The target was the phasin protein of Insolitispirillum peregrinum.

Target sequence: MSDIDLQDLSKAELIALIQRNIPFFRPTHLLEVRINTLERKATAAFDAYVCASKRSRDAAQPLQQAWAAFRSEGSPAALETATKKQLEWDTAHTEANKHYAQYTRLENAAHQLRTKLLTL

Starting nanobody, numbered sequentially along its chain: QVQLVESGGGLVQAGGSLRLSCAASGRTLRHYSVAWFRQAPGKEREFVAAVLVDGSIYYADSVKGRFTISRDNAKNTVFLQMNSLKPEDTAVYYCAAKQYNDDNLGESSFDYWGQGTQVTVSS

The two are predicted to dock like this:
Amino acid sequence: MSDIDLQDLSKAELIALIQRNIPFFRPTHLLEVRINTLERKATAAFDAYVCASKRSRDAAQPLQQAWAAFRSEGSPAALETATKKQLEWDTAHTEANKHYAQYTRLENAAHQLRTKLLTL
Amino acid sequence: QVQLVESGGGLVQAGGSLRLSCAASGRTLRHYSVAWFRQAPGKEREFVAAVLVDGSIYYADSVKGRFTISRDNAKNTVFLQMNSLKPEDTAVYYCAAKQYNDDNLGESSFDYWGQGTQVTVSS
Repeated sequence: MSDIDLQDLSKAELIALIQRNIPFFRPTHLLEVRINTLERKATAAFDAYVCASKRSRDAAQPLQQAWAAFRSEGSPAALETATKKQLEWDTAHTEANKHYAQYTRLENAAHQLRTKLLTL
Repeated sequence: QVQLVESGGGLVQAGGSLRLSCAASGRTLRHYSVAWFRQAPGKEREFVAAVLVDGSIYYADSVKGRFTISRDNAKNTVFLQMNSLKPEDTAVYYCAAKQYNDDNLGESSFDYWGQGTQVTVSS
């Protein structure tokens, strides 16, 4: 196996090689590669979630203050400001939710595979 | 599901130091906000310290300057270094975790809990 240059093989030849050599591959190694890939992608999604959720959290007090000003003054300018702040918060919040959902899918998939690995 | 196990508690004289550990299994703590709570006999559980997923750190006023919380992702562990201990610090210390990136430090916002470790500070 270590003496084969896999770069010289076509896709069909690679598939055939793997199929004929399944008894010599360690299934736990291939599973570990998949788990590591999922975990790396999950970490990237989580980092994006942390970034977007921090923008949403940092926007929360200015948003609250803008609505308080509109409730006190009632002016069209105060309403426009509060509406714009609400859109900014909603956008960051929606982005954070998308990244968190991605993270959850990837992390749960990795966790399920890691649990299977521990039982082999 | 993350499982948390506290260790490092014990008996120490006033003015002494202890280092508590919260070790996790099942999931990486990198993606969790982690907090320490404590409960003295006959009292309600109270917040001690937290390290959030975004790196923000919070302390209860009663422990500021004496306690230091830190995270070691390589060991999958969160530590609480407790210096200048007082008899009032005597309690069972609990580690708690949540995945949400917010600054709600109430005990009800934490989803996962360890079983606790006893810290006793004698005069």

All structures and effects on binding described here were computed rather than measured.

The first mutant combined L52Y and Q99Y, and its predicted binding was weaker than that of the starting nanobody, which remained the running best. Binder Gln99 in CDR3 had hydrogen-bonded to target Tyr100 and Tyr103, while Leu52 in CDR2 had only grazed target Arg57. The mutant could not be placed reliably on the target, so crowding by either new aromatic ring was only a possible explanation.

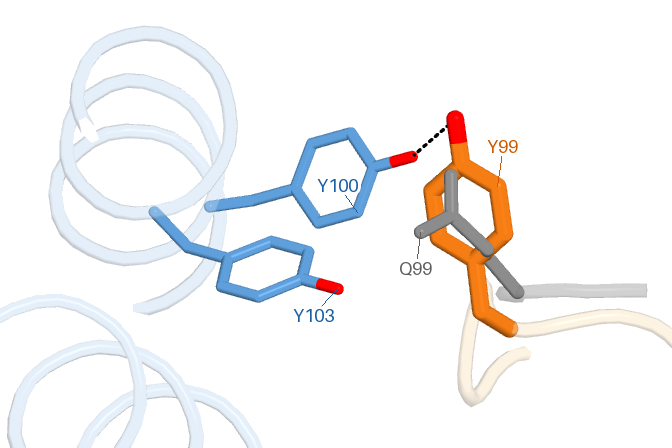
Q99Y is shown beside target Tyr100 and Tyr103, with the old side chain in gray, the new one in orange and target residues in blue. In every panel, a dashed line is a polar contact in that particular model; a bond that most other predictions lack is treated as absent in the text.

D54N with D102E also weakened predicted binding. Binder Asp54 in CDR2 had formed a salt bridge with target Arg57, which Asp102 in CDR3 scarcely reached. No dependable model of the complex emerged, but asparagine keeps the shape of aspartate without its charge, making loss of the salt bridge a plausible cause.

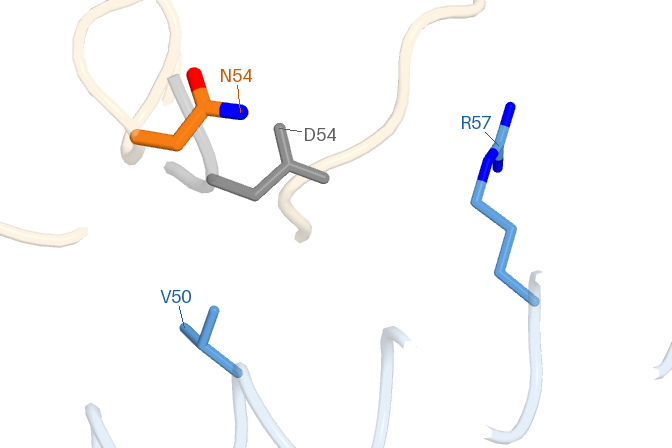
D54N is shown with target Val50 and Arg57.

For R27W with N101Q, predicted binding was again weaker. In CDR1, Arg27 had hydrogen-bonded to target Asn108 and rested against His111. In CDR3, Asn101 had lain against target Tyr49 and made hydrogen bonds with Tyr49, Ser53 and Arg57. Either mutation could have disturbed these contacts, but the mutant's placement was too uncertain to tell.

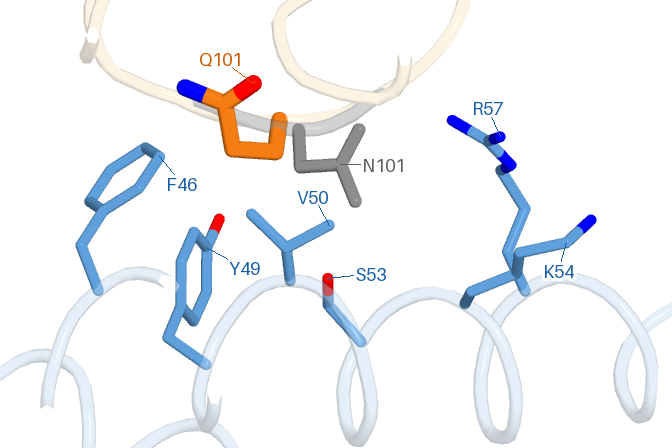
N101Q is overlaid on the earlier design's pose, among target Phe46, Tyr49, Val50, Ser53, Lys54 and Arg57.

The mutant carrying H31F and S56D had stronger predicted binding and became the running best. In CDR1, His31 had contacted target Phe46 and Tyr103, hydrogen-bonding to the latter, whereas the nonpolar Phe31 settled against target Thr43 and Phe46. In CDR2, Ser56 had hardly met target Arg57, but Asp56 formed salt bridges with both Lys54 and Arg57, despite the like charge of target Asp58 nearby. Elsewhere, binder Asp103 came against target Arg57, binder Arg27 lost its earlier contacts, and binder Gln99 exchanged its bond to target Tyr100 for packing against Tyr103. Both hydrophobic fit and charge pairing may have contributed.

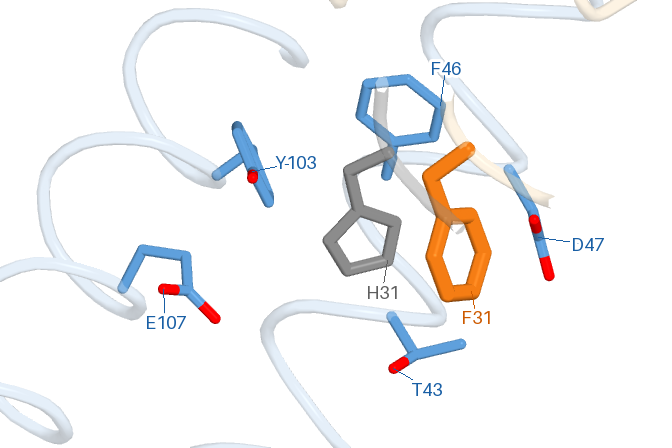
H31F is shown among target Thr43, Phe46, Asp47, Tyr103 and Glu107.

Weaker predicted binding followed from D102W and D103N in CDR3. Binder Asp103 had leaned on target Arg57, with binder Asp102 at the edge of contact, and the mutant had no trustworthy binding geometry. Removing negative charge near an arginine may have been unfavorable, as may the bulk of tryptophan.

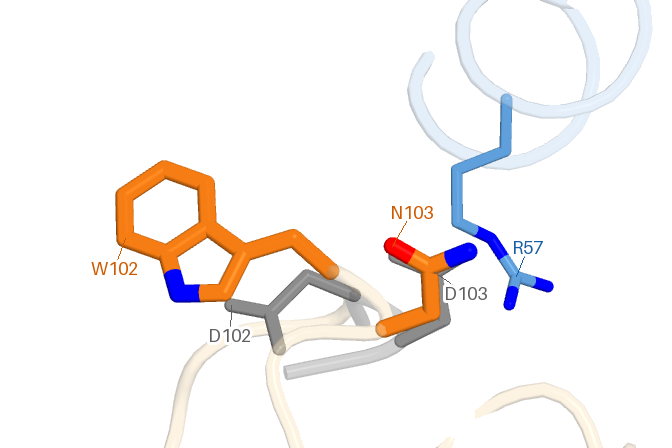
D102W and D103N are shown with target Arg57.

Y100I and S109E, both in CDR3, strengthened predicted binding and were carried forward. Binder Ile100 lay against the target's own Tyr100, as the tyrosine it replaced had done, and binder position 109 made no lasting contact in either form. Binder Asn101 gained packing against target Ser53 but lost a backbone hydrogen bond to Arg57. These small shifts did not clearly explain the gain.

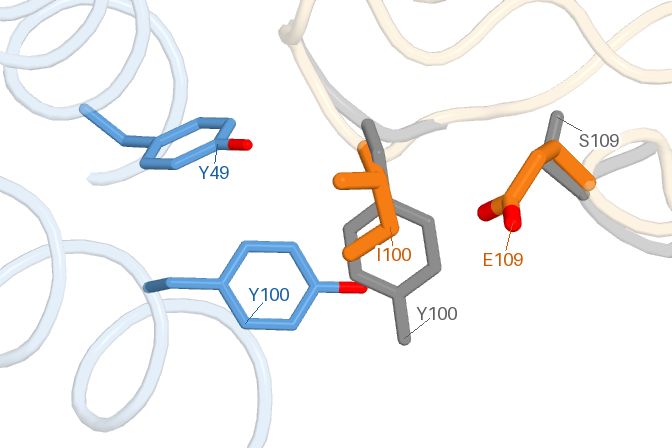
Y100I and S109E are shown with target Tyr49 and Tyr100.

With R27H and I100L, predicted binding was weaker than for the running best. Binder His27, like the arginine before it, only brushed target Tyr103 and Glu107, and binder Leu100 kept the contact with target Tyr100. Binder Asn101 even regained its backbone bond to target Arg57, so the contacts left the decline unexplained.

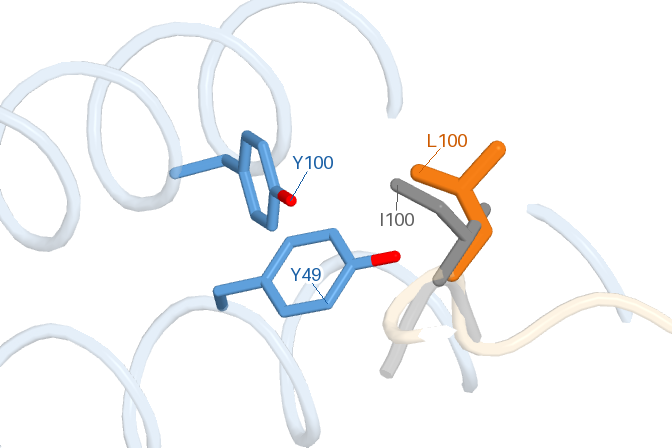
I100L is shown beside target Tyr49 and Tyr100.

Pairing Q99P with I100L left predicted binding essentially unchanged, and neither mutation was kept. The hydrogen bond from binder Gln99 to target Tyr103 gave way to one between the Pro99 backbone and target Tyr100, against which binder Leu100 still rested. The exchange of polar contacts may have been roughly even, although the leucine's effect could not be separated.

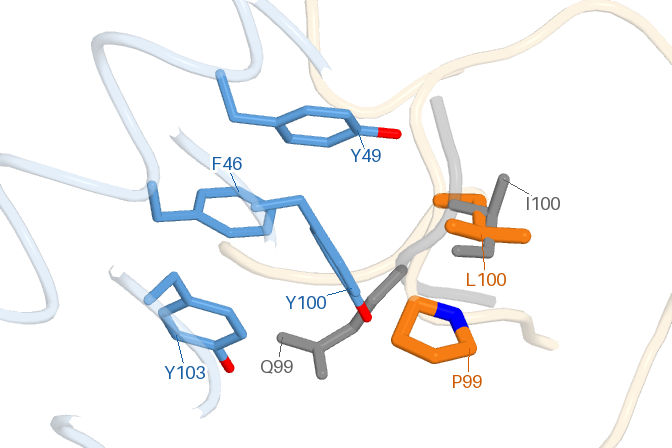
Q99P and I100L are shown with target Phe46, Tyr49, Tyr100 and Tyr103.

R27E with L52I made predicted binding much weaker. Binder position 27 lost its marginal contact with target Tyr103 and Glu107, and binder position 52 no longer reached target Arg57. Repulsion between the new glutamate and target Glu107 was a reasonable inference, though the branched isoleucine might also have unsettled CDR2.

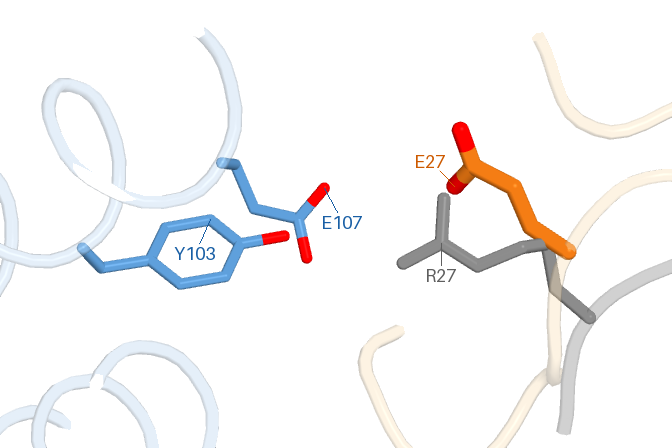
R27E is shown with target Tyr103 and Glu107.

When R27H was combined with T28S, predicted binding was stronger, and this CDR1 mutant became the running best. Binder His27 stayed at the fringe of target Tyr103 and Glu107, and neither threonine nor serine at binder position 28 engaged the target steadily. The contacts offered no explanation. Since R27H had also appeared in a mutant with weaker predicted binding, the accompanying mutation seemed to matter.

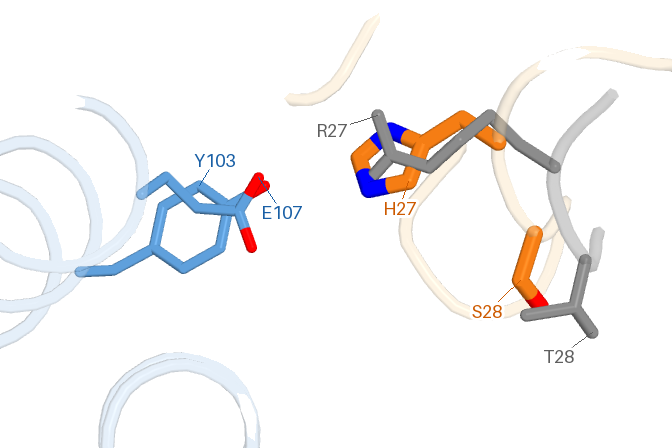
R27H and T28S are shown near target Tyr103 and Glu107.

V53P with G106S made no appreciable difference to predicted binding, so the running best stood. In CDR2, Val53 had covered target Phe46 and Val50, whereas Pro53 touched only Phe46. Position 106 in CDR3 remained without stable contact. A new hydrogen bond between binder His27 and target Glu107 may have helped offset the lost packing.

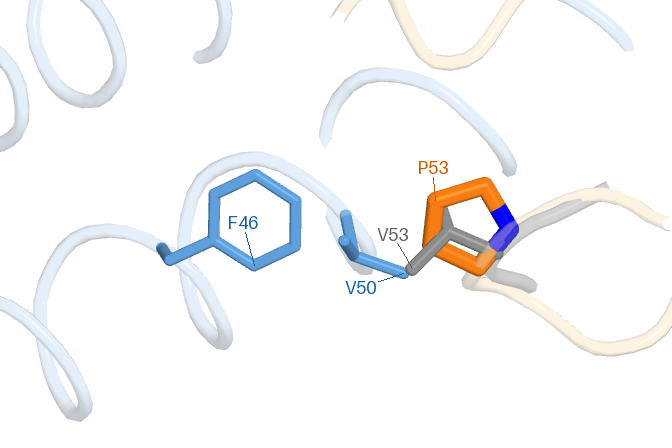
V53P is shown against target Phe46 and Val50.

Predicted binding was far weaker after D54T and D103M. Binder Asp54 had lain along target Lys54 and paired with Arg57, but Thr54 only skimmed target Val50 and Arg57, and binder Asp56 also lost its salt bridge to Lys54. Binder Met103 preserved the packing against target Arg57, without the charge. Together with the earlier mutants containing D54N and D103N, this suggested that the basic patch favored acidic partners, although none of these mutations was tested alone.

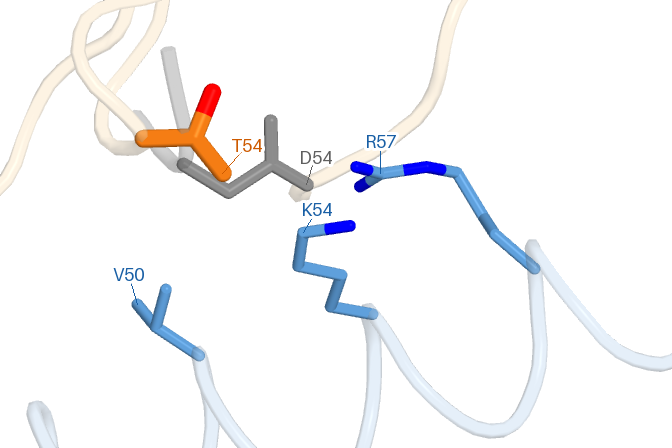
D54T is shown with target Val50, Lys54 and Arg57.

V53P and Q99P together gave stronger predicted binding, and both entered the running best. As before, binder Pro53 sat against target Phe46, and the backbone of binder Pro99 bonded to target Tyr100 in place of glutamine's contacts with Tyr103. Binder His27 gained its bond to target Glu107, and binder Asn101 shifted its packing from target Ser53 to Val50. Proline restricts the backbone and may have steadied both loops. Each had previously been part of a neutral pair, so either they cooperated or their earlier partners had masked a benefit.

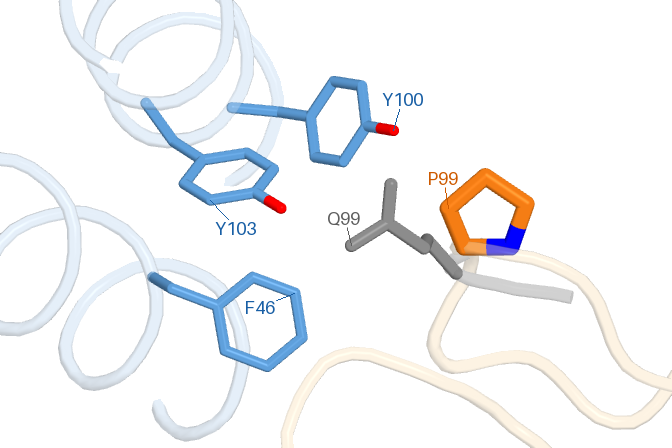
Q99P is shown with target Phe46, Tyr100 and Tyr103.

The combination of I57T and I100R strengthened predicted binding and was retained. Position 57 in CDR2 had no persistent target contact before or after. Binder Arg100 lay against target Tyr100 as isoleucine had, and binder Asn101 added a backbone hydrogen bond to target Ser53. Arginine can set its long chain and flat, charged end against an aromatic ring, which may have helped, but its contribution was not isolated.

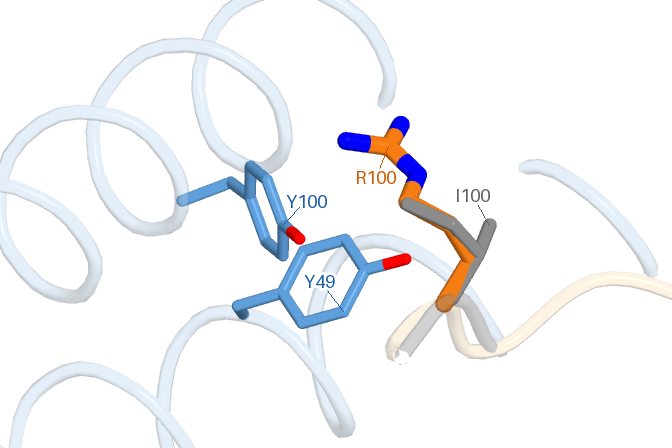
I100R is shown beside target Tyr49 and Tyr100.

P99V with N101Q produced much weaker predicted binding. Binder Val99 touched target Tyr100 but lacked proline's backbone hydrogen bond to it. Binder Gln101 still made extensive contact with target Tyr49, Val50 and Ser53, while losing the backbone bond to Arg57. A looser loop or an overlong amide side chain may have spoiled the fit.

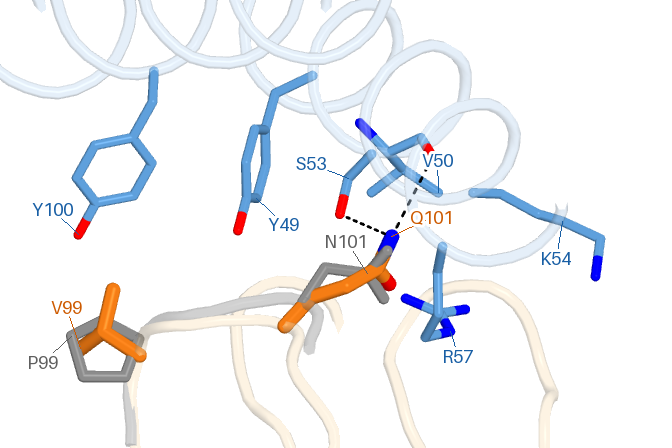
N101Q and P99V are shown among target Tyr49, Val50, Ser53, Lys54, Arg57 and Tyr100.

In the mutant bearing Y32S and Y58I, predicted binding was far weaker. Tyr32 in CDR1 had lightly touched target Phe46, and Tyr58 in CDR2 had hydrogen-bonded to target Arg57, which an isoleucine side chain cannot do. Neither replacement held a contact. Bonds from binder His27 to target Glu107 and from the binder Asn101 backbone to target Ser53 also disappeared, suggesting that one or both tyrosines had supported the wider interface.

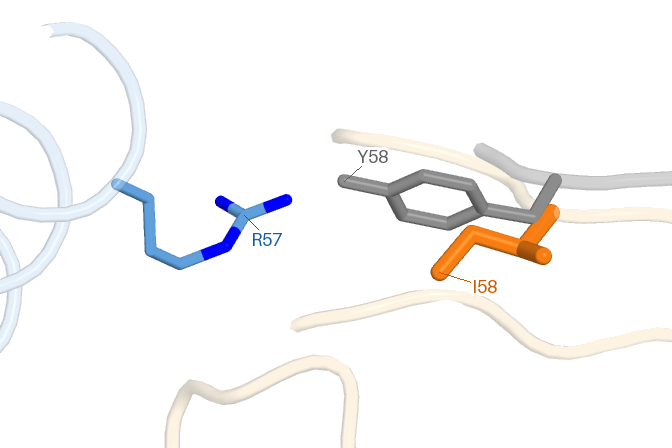
Y58I is shown with target Arg57.

The best design overall was therefore the one completed by I57T and I100R, which also carried R27H, T28S, H31F, V53P, S56D, Q99P and S109E. Its interface was modelled with confidence, and its predicted binding was far stronger than that of the starting nanobody.

Final sequence: QVQLVESGGGLVQAGGSLRLSCAASGHSLRFYSVAWFRQAPGKEREFVAAVLPDGDTYYADSVKGRFTISRDNAKNTVFLQMNSLKPEDTAVYYCAAKPRNDDNLGESEFDYWGQGTQVTVSS

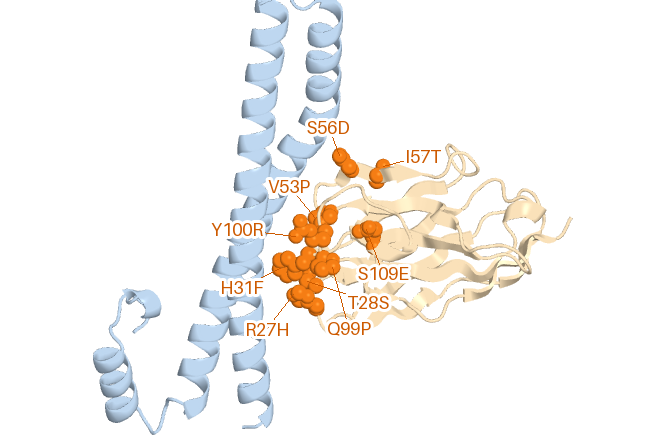
The whole final complex is shown with the target in pale blue, the binder in pale orange and the side chains that differ from the start as orange spheres.

Taken together, the predictions favored a binder that met target Lys54 and Arg57 with acidic side chains at positions 54 and 56, supported by binder Asp103 and the hydrogen bond from binder Tyr58. Around target Phe46 they favored nonpolar rings, namely binder Phe31, which also reached target Thr43 and Tyr103, and binder Pro53. The target's acidic residues were matched from CDR1, with Arg30 forming a salt bridge to target Asp47 and His27 a hydrogen bond to target Glu107. In CDR3, the preferred arrangement set Pro99 and Arg100 against target Tyr100, with the compact binder Asn101 bonding to target Tyr49, Ser53 and Arg57.

Because mutations came in pairs, the individual liabilities remained inferences. Within that limit, the predictions argued against removing the binder's negative charge near target Arg57, placing an acid at binder position 27, putting tyrosine or valine at 99, lengthening Asn101, or giving up the tyrosines at 32 and 58 together.